An arginine in a surface loop is the most distinctive residue of this site on a PKD domain-containing protein from Cellulomonas. The starting antibody Fv surrounds it with acidic and aromatic side chains. All structures and binding outcomes described here are computational estimates, and none has been measured.

Target sequence: MPDVDGLCDDGTPLVYASTCEGWEPPWWRTVLEPGAAAWSPWERLDLGSCPADRLPAMTAEDFRRLALPAPVLRTQPAGDWVLVNIETVVMTDATPVVLTTDLLGVPVEVEARPTLFTYDFGDGSEPLVTRDAGRPWPDVTTYHVYERPGTAAITLTTTWSGRYRAIGASEWSDVAGTATTTTTGAPFRVEERTSRLVSGLCTDRPAPPDC

Starting Fv: VH: EVKLEESGGGLVQPGGSMKLSCAASGFSIKDMYMDWVRQSPEKGLEWVAEIVDVENGIAIHYAESVKGRFTVSRDDSKSSVYLQMNSLRAEDTGIYYCSGDDFDYWGQGTLVTVSA VL: QVVLTQSPGIMSASPGEKVTITCSASSSVSSMYWFQQKPGTSPKLWIYSTSYLASGVPARFRGSGSGTSYSLTISRMEAEDAATYYCQQFGGNSVTFGGGTKLEIK

A model of the two together, with the target as the first chain:
Amino acid sequence: MPDVDGLCDDGTPLVYASTCEGWEPPWWRTVLEPGAAAWSPWERLDLGSCPADRLPAMTAEDFRRLALPAPVLRTQPAGDWVLVNIETVVMTDATPVVLTTDLLGVPVEVEARPTLFTYDFGDGSEPLVTRDAGRPWPDVTTYHVYERPGTAAITLTTTWSGRYRAIGASEWSDVAGTATTTTTGAPFRVEERTSRLVSGLCTDRPAPPDC
Amino acid sequence: EVKLEESGGGLVQPGGSMKLSCAASGFSIKDMYMDWVRQSPEKGLEWVAEIVDVENGIAIHYAESVKGRFTVSRDDSKSSVYLQMNSLRAEDTGIYYCSGDDFDYWGQGTLVTVSA
Amino acid sequence: QVVLTQSPGIMSASPGEKVTITCSASSSVSSMYWFQQKPGTSPKLWIYSTSYLASGVPARFRGSGSGTSYSLTISRMEAEDAATYYCQQFGGNSVTFGGGTKLEIK
Repeated sequence: MPDVDGLCDDGTPLVYASTCEGWEPPWWRTVLEPGAAAWSPWERLDLGSCPADRLPAMTAEDFRRLALPAPVLRTQPAGDWVLVNIETVVMTDATPVVLTTDLLGVPVEVEARPTLFTYDFGDGSEPLVTRDAGRPWPDVTTYHVYERPGTAAITLTTTWSGRYRAIGASEWSDVAGTATTTTTGAPFRVEERTSRLVSGLCTDRPAPPDC
Repeated sequence: EVKLEESGGGLVQPGGSMKLSCAASGFSIKDMYMDWVRQSPEKGLEWVAEIVDVENGIAIHYAESVKGRFTVSRDDSKSSVYLQMNSLRAEDTGIYYCSGDDFDYWGQGTLVTVSA
Repeated sequence: QVVLTQSPGIMSASPGEKVTITCSASSSVSSMYWFQQKPGTSPKLWIYSTSYLASGVPARFRGSGSGTSYSLTISRMEAEDAATYYCQQFGGNSVTFGGGTKLEIK
């Protein structure tokens, strides 16, 4: 228990066990009741607080307002066309990012991490939903097989989770909810592989039927 | 406070069925992967199933050892995930954990024992 | 399916000793996750995305690696670090865990 000079009742200094950098000691209260001759005994109102306890909570809406950098979309093949019935590999970067922002006047550090990837392949197929950032040839893990020729574009939607803390604090708090970013790839052609066995030279007589 | 709480485990005979439940509180399971993971002395940690519900669909995957026998489902209005287990085998014995947000959150587990 | 092989299966370390636990993948993976589990408790996410410490994890822990070879390192062993550690990866439409490494204090 404190007294007015920060000492315990026995005259020793009031000591708190700090659990974080920037910890602030608890608030205490005493009251003088109407008609009372003396103030009430000191009552501790809380257990002290860390900087994270004094921050406003970062809402999902606050998190969604951050300018998260959309992860790159990489494909194999990387050119402007792919083949029907052959795997088109998709990959991205799942590296977390660290941003700074202001939360109701308090500067905070936010660590955002990609948690799931949704690929729309632009051909009417069901999206691919995965946690896998993907691997290039030959250890391919995430891909799509186009079944018809045409033009397509791949859209990657990345879902992010986050945690935040006041600048200089050591403890993280979780962000409630998620945010998304969208990466749209350049359009490409989907072409059929044509394999043709030449049954003879077109100069032969009789000419092969393929001519 | 974030919490996952499994229930529904117990003793069941081979060939029997059991349904596990996982209730989430203190966070939304929307747009998050939810997983079932089991643990036994013989196999250690073994992933069982995943489910995620995104704007334009639901993605569900199963370990090969449970495909066709187990069904995962979710009810976002109750913040809950379920694992329906059919045609149970002795090898399915273990502690079943519910996990969320890429294994960031874990429940306490519920014991499933498949024994004649 | 990617098979994760942890080494060693069991080890002991004295306080202050550097500890390294390895995880080898049967084919290349994008990243590695690590979990700590103490008896009677659920696994806890310890390291995510290969090298990022989960909330509350002491700075003496480090994750590293790429391709097929990943490791968890403790710079100076403490008694509270005695636990079983599992690696885990997301590959294809499946999730796999390593067999675990039981770390004991001497």

Numbering is sequential along each chain. Antibody residues carry the prefix VH or VL, and all others belong to the target.

The loop arginine, R131, forms salt bridges with VH D35, E50 and D102 and lies against VH Y33 and VL F90. On a neighbouring strand, R113 pairs with VH D101 and D104. Each trial modifies the template, meaning the best design so far, and is compared with it.

## Trial 1: VH D101E and VL Y48F

VH D101, in CDR-H3, pairs with R113 and hydrogen bonds to S161. The framework residue VL Y48 rests on R113 and hydrogen bonds to E111. The predicted consequence of replacing them with glutamate and phenylalanine is greatly weakened binding.

The variant cannot be placed reliably on the target. A longer acid and a missing hydroxyl could each disturb the network around R113, but their effects cannot be separated.

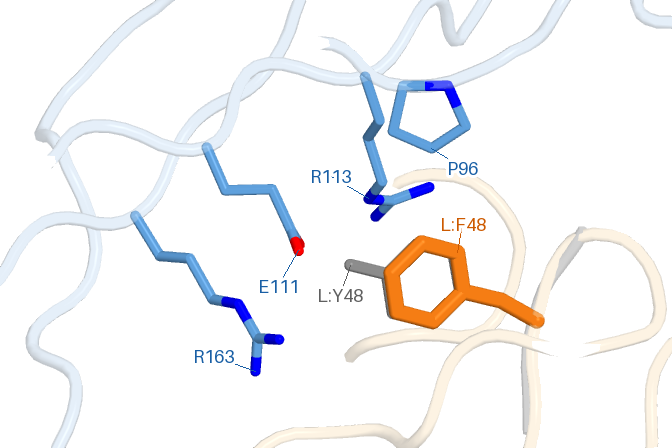
VL Y48F laid onto the template's pose near P96, E111, R113 and R163, with the old side chain gray, the new one orange and target residues blue. Here and below, any dashes link polar atoms that lie close in one sampled model; the text follows the consensus of the predictions, so the two can differ.

## Trial 2: VL Y48K and F90L

Lysine replaces the VL Y48 ring beside E111 and R113, while leucine replaces VL F90, which contacts R131 from CDR-L3. Against the template, this variant's predicted binding is judged far worse.

The Fv adopts a different pose, with VL L90 against R44 and VL K48 lacking a stable partner. Flat rings suit arginine's planar guanidinium group, so losing either may undermine the original arrangement.

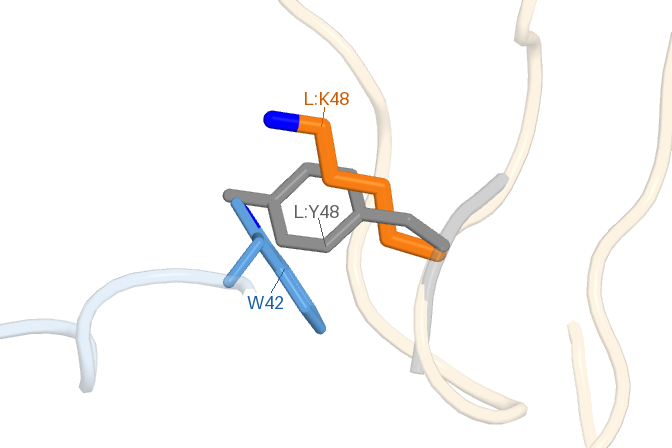
VL Y48K near target W42, with the old binder laid onto the new pose.

## Trial 3: VL S28V

VL S28, in CDR-L1, hydrogen bonds to R135 and touches D139. The binder is changed to valine here, and no net effect on binding is predicted.

Valine gives up the D139 contact but bonds to R135 through its own backbone, which may make the hydroxyl dispensable. The template keeps serine.

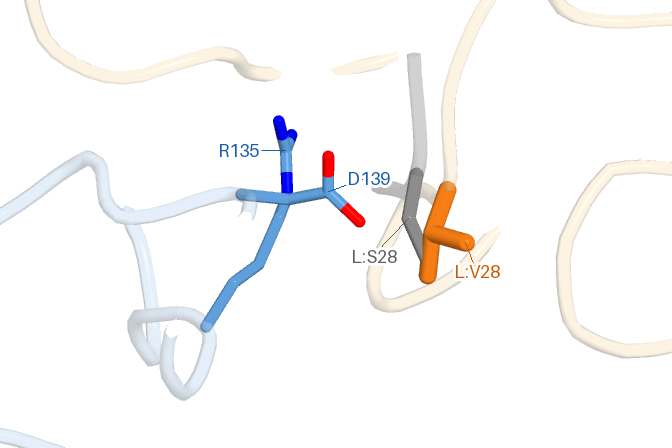
VL S28V beside target R135 and D139.

## Trial 4: VH V54I and VL S30Y

VH V54, in CDR-H2, leans on L116, and VL S30 hydrogen bonds to the G134 backbone. In the model, enlarging them to isoleucine and tyrosine appears to impair binding severely.

No dependable pose emerges. Crowding is plausible, since both old residues already reach the target, but neither replacement can be blamed individually.

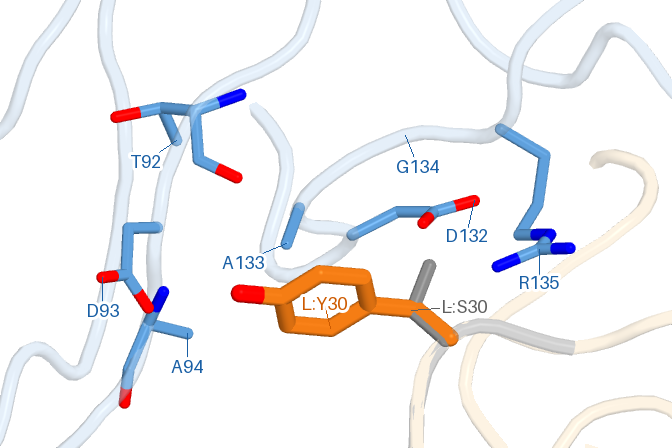
VL S30Y laid onto the template's pose near target T92 to A94 and D132 to R135.

## Trial 5: VH E55P and VL G91Y

VH E55 has no consistent target contact, and VL G91 only grazes D132. The expected consequence of introducing proline and tyrosine, respectively, is strengthened binding, and both enter the template.

VL Y91 settles against R135 and T141, although VL S30 loses its bond to G134. VH P55 also lacks a steady partner. The ring may fill vacant space, while proline may stiffen CDR-H2 or help by removing a charge; the credit remains shared.

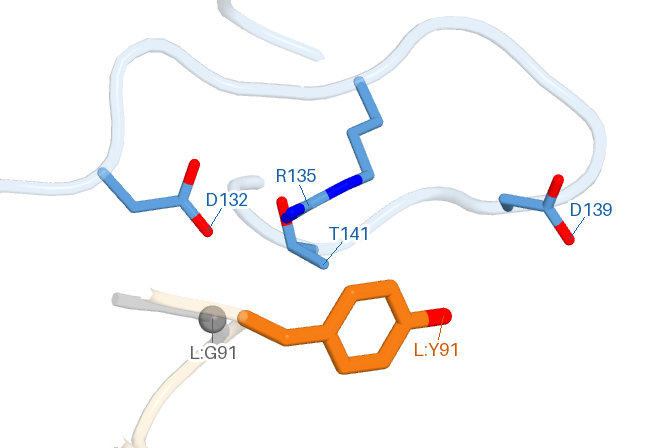
VL G91Y among target D132, R135, D139 and T141.

## Trial 6: VH Y33L and VL F90D

VH Y33, in CDR-H1, covers L116, T130 and R131 and, in this template, hydrogen bonds to the R131 backbone. VL F90 also lies against R131. The leucine and aspartate variant is predicted to bind far worse.

VH L33 retains L116 and R131 but loses T130 and the hydrogen bond. VL D90 touches R131 without forming a salt bridge. Contacts shift elsewhere too, including loss of a VL Y48 bond to R163. Together, these smaller side chains probably enclose R131 less well.

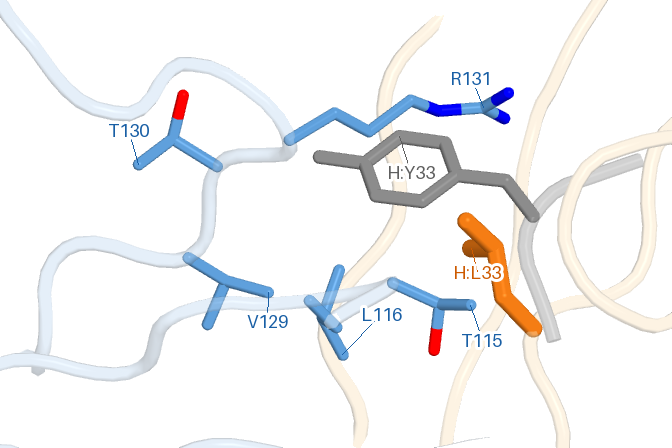
VH Y33L beside target T115, L116 and V129 to R131.

## Trial 7: VL Y91R

VL Y91, which rests on R135 and T141, is changed to arginine. What follows for predicted binding is impairment.

Arginine keeps T141 and gains a salt bridge with D139, but loses R135. The ion pair apparently does not repay the lost ring packing, and positive charge near R135 may add a penalty. Tyrosine stays.

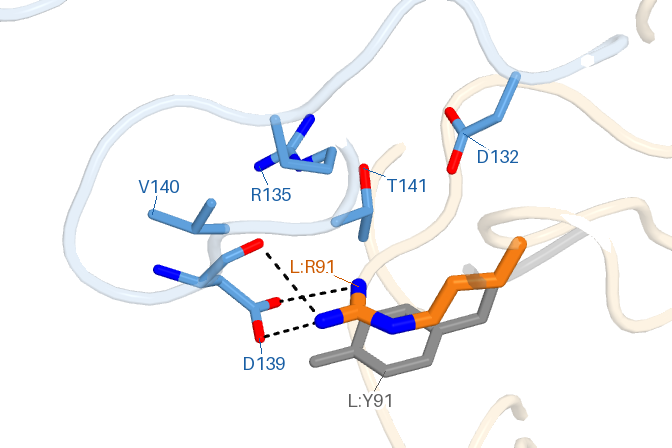
VL Y91R among target D132, R135 and D139 to T141.

## Trial 8: VH Y33A

Alanine removes the VH Y33 ring that spans L116, T130 and R131. This appears to impair computed binding greatly.

Alanine merely brushes R131. VH V52 now meets L116, but hydrogen bonds from the VH D101 backbone to R113 and from VL S55 to R163 disappear. This lone replacement suggests that the tyrosine helps seat the wider interface.

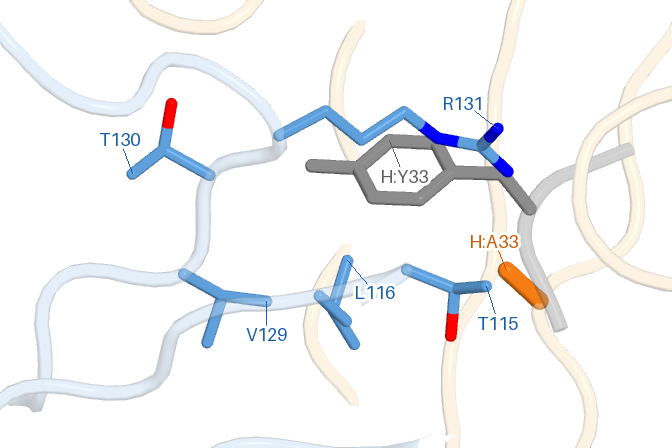
VH Y33A facing target T115, L116 and V129 to R131.

## Trial 9: VH Y33E

Glutamate takes the place of VH Y33 against L116, T130 and R131. The predicted consequence is much weaker binding.

The model finds no reliable placement for the Fv. R131 already has acidic partners, so another carboxylate probably offers little in exchange for the ring's broad surface.

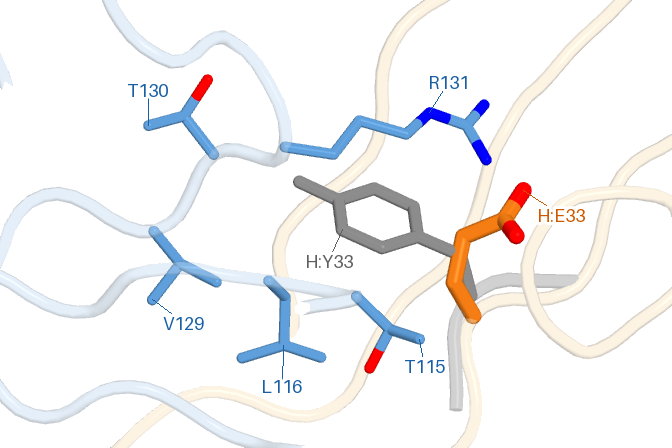
VH Y33E laid onto the template's pose near target T115, L116 and V129 to R131.

## Trial 10: VH D104Y

VH D104, in CDR-H3, forms a salt bridge with R113 but sits close to the like-charged D174. The tyrosine variant's predicted binding is judged better, and it becomes the template.

Tyrosine lies against both residues and hydrogen bonds to D174. It likely relieves repulsion while adding surface, and VH D101 remains to balance the charge of R113.

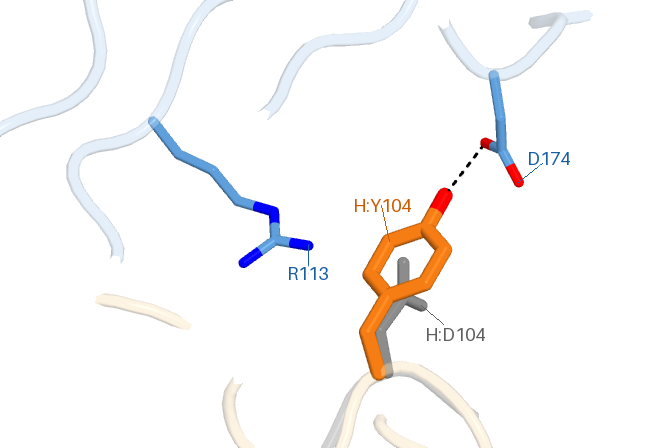
VH D104Y with target R113 and D174.

## Trial 11: VL S31Y

VL S31, a CDR-L1 residue without a lasting target contact, is changed to tyrosine. Enhanced binding is predicted to follow, and the replacement is carried forward.

The ring reaches A94 and A133, with hydrogen bonds to T95 and the A94 backbone. VL S49 also gains a bond to that backbone. Tyrosine seems to span a gap that serine cannot, matching both the small nonpolar side chains and the polar groups of these loops.

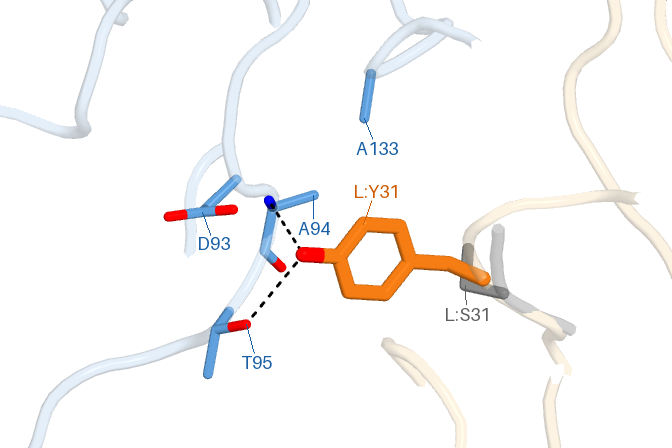
VL S31Y beside target D93, A94, T95 and A133.

## Trial 12: VH Y33K

VH Y33 now contacts L116 and V129 to R131, bonding to the backbone of V129 and T130. Replacing it with lysine appears to impair modelled binding severely.

Lysine retains only L116. The pose shifts, and VH D35 and E50 lose their salt bridges with R131, despite new VL contacts with R131 and D132. Positive charge may aggravate matters, but the common thread among replacements here is loss of the ring and its hydroxyl.

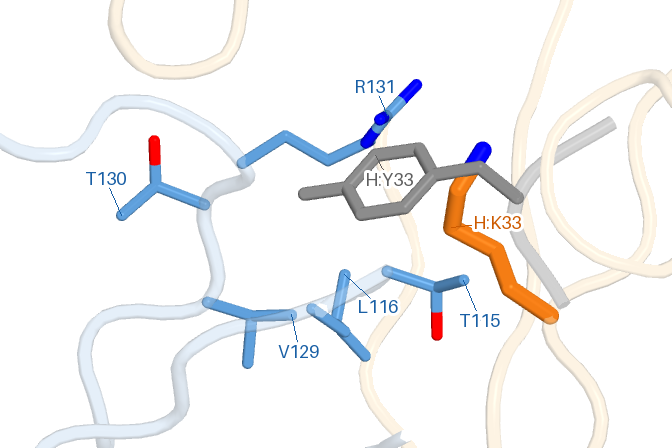
VH Y33K near target T115, L116 and V129 to R131.

## Trial 13: VH F103L

VH F103, in CDR-H3, makes only glancing contact with R131. The predicted consequence of leucine here is preserved binding.

Leucine has no regular target partner, while VL Y48 gains packing against E111. This ring probably contributes little directly. The template is unchanged.

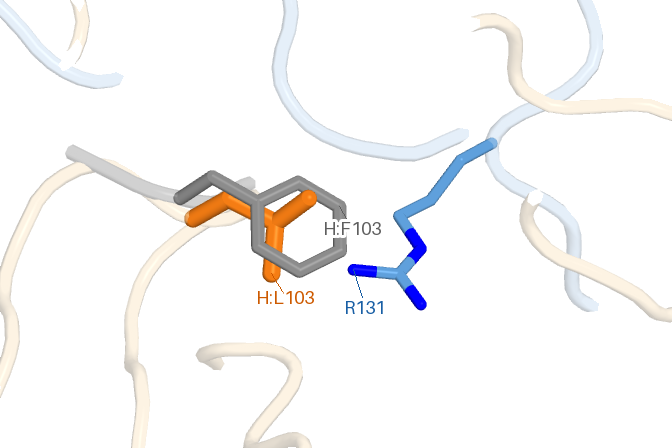
VH F103L near target R131.

## Trial 14: VL S28F

In the current template, VL S28 bonds to R135 through its backbone. The phenylalanine variant's predicted binding is judged equivalent.

Phenylalanine keeps that bond, adds a backbone bond to D139 and lies along R135, P136 and D139. These contacts do not explain the absence of a gain. As with valine, side-chain identity seems to matter little, and serine stays.

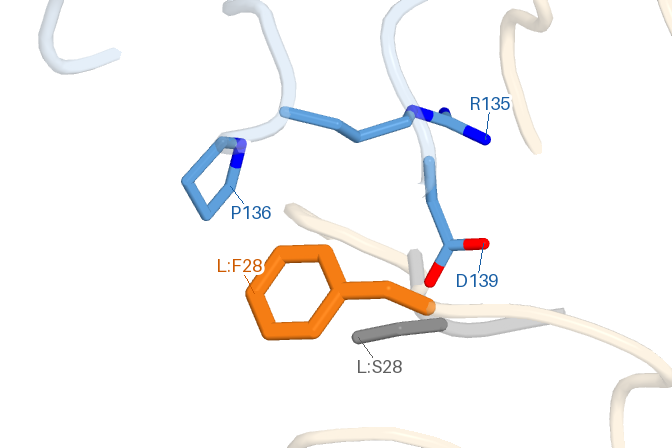
VL S28F alongside target R135, P136 and D139.

## Trial 15: VL L53E

VL L53, in CDR-L2, hydrogen bonds through its backbone to R163. It is changed to glutamate, with no net effect on expected binding.

The backbone bond persists, but no salt bridge forms, presumably because the side chain points away. Leucine is retained.

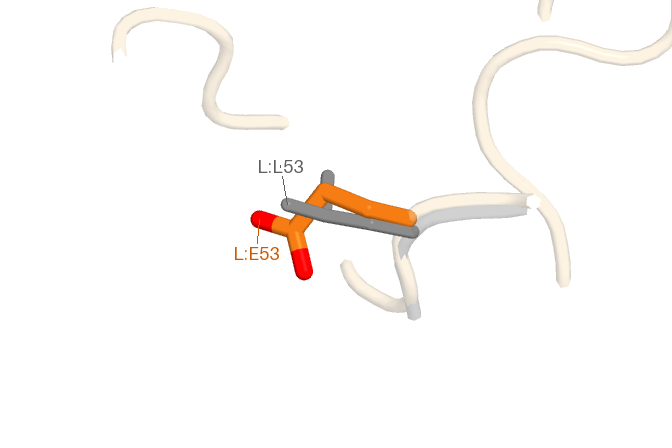
VL L53E, with no target residue close enough to be drawn.

## Trial 16: VL F90Y

VL F90 lies against R131 and now also bonds to R135 through its backbone. Adding a hydroxyl appears to leave predicted binding about the same.

Tyrosine preserves both interactions and also touches D132. The shared ring probably does the useful work, and the template keeps phenylalanine.

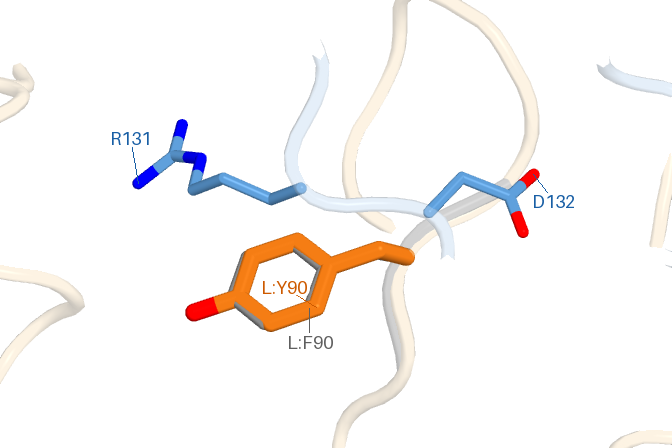
VL F90Y beside target R131 and D132.

## Trial 17: VH Y104W

VH Y104 rests on R113 and D174 and hydrogen bonds to the latter. With tryptophan in its place, binding is predicted to be preserved.

Tryptophan contacts R113 and R163 and still bonds to D174, as VH Y105 now does too. Either neutral ring with a hydrogen bond donor seems to suit this position. Tyrosine stays.

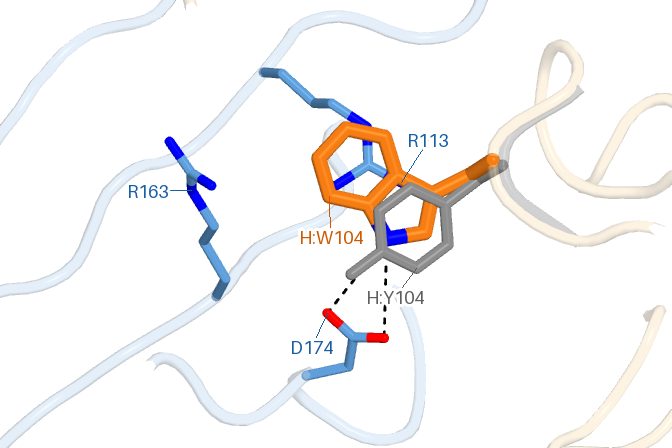
VH Y104W among target R113, R163 and D174.

## What the target favors

The best design overall is the template from trial 11, carrying VH E55P and D104Y with VL S31Y and G91Y. Its interface is modelled with confidence, and its predicted binding is far better than that of the starting Fv.

Final Fv: VH: EVKLEESGGGLVQPGGSMKLSCAASGFSIKDMYMDWVRQSPEKGLEWVAEIVDVPNGIAIHYAESVKGRFTVSRDDSKSSVYLQMNSLRAEDTGIYYCSGDDFYYWGQGTLVTVSA VL: QVVLTQSPGIMSASPGEKVTITCSASSSVSYMYWFQQKPGTSPKLWIYSTSYLASGVPARFRGSGSGTSYSLTISRMEAEDAATYYCQQFYGNSVTFGGGTKLEIK

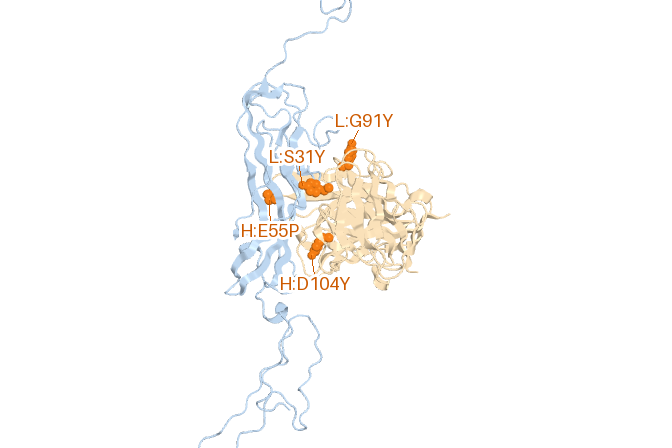
The whole final complex, with the target pale blue, the binder pale orange and side chains that differ from the start shown as orange spheres.

The predictions favor enclosing R131 with tyrosine at VH 33, phenylalanine or tyrosine at VL 90, and the acids VH D35, E50 and D102, though these acids were never varied. Around R113, they favor tyrosine or tryptophan at VH 104 and keeping VH D101 and VL Y48, which were changed only in paired replacements. Tyrosines at VL 31 and VL 91 extend the interface to A94, T95 and A133 and to R135 and T141, respectively. VL 28, VL 53 and VH 103 tolerate the alternatives tried, without predicted gain.

The predictions disfavor a small, aliphatic or charged residue at VH 33, aspartate at VH 104 beside D174, arginine at VL 91, and enlarging VH V54 and VL S30 together. Outside the established salt bridges, they favor well-placed neutral rings, often with a hydrogen bond donor, over additional charge.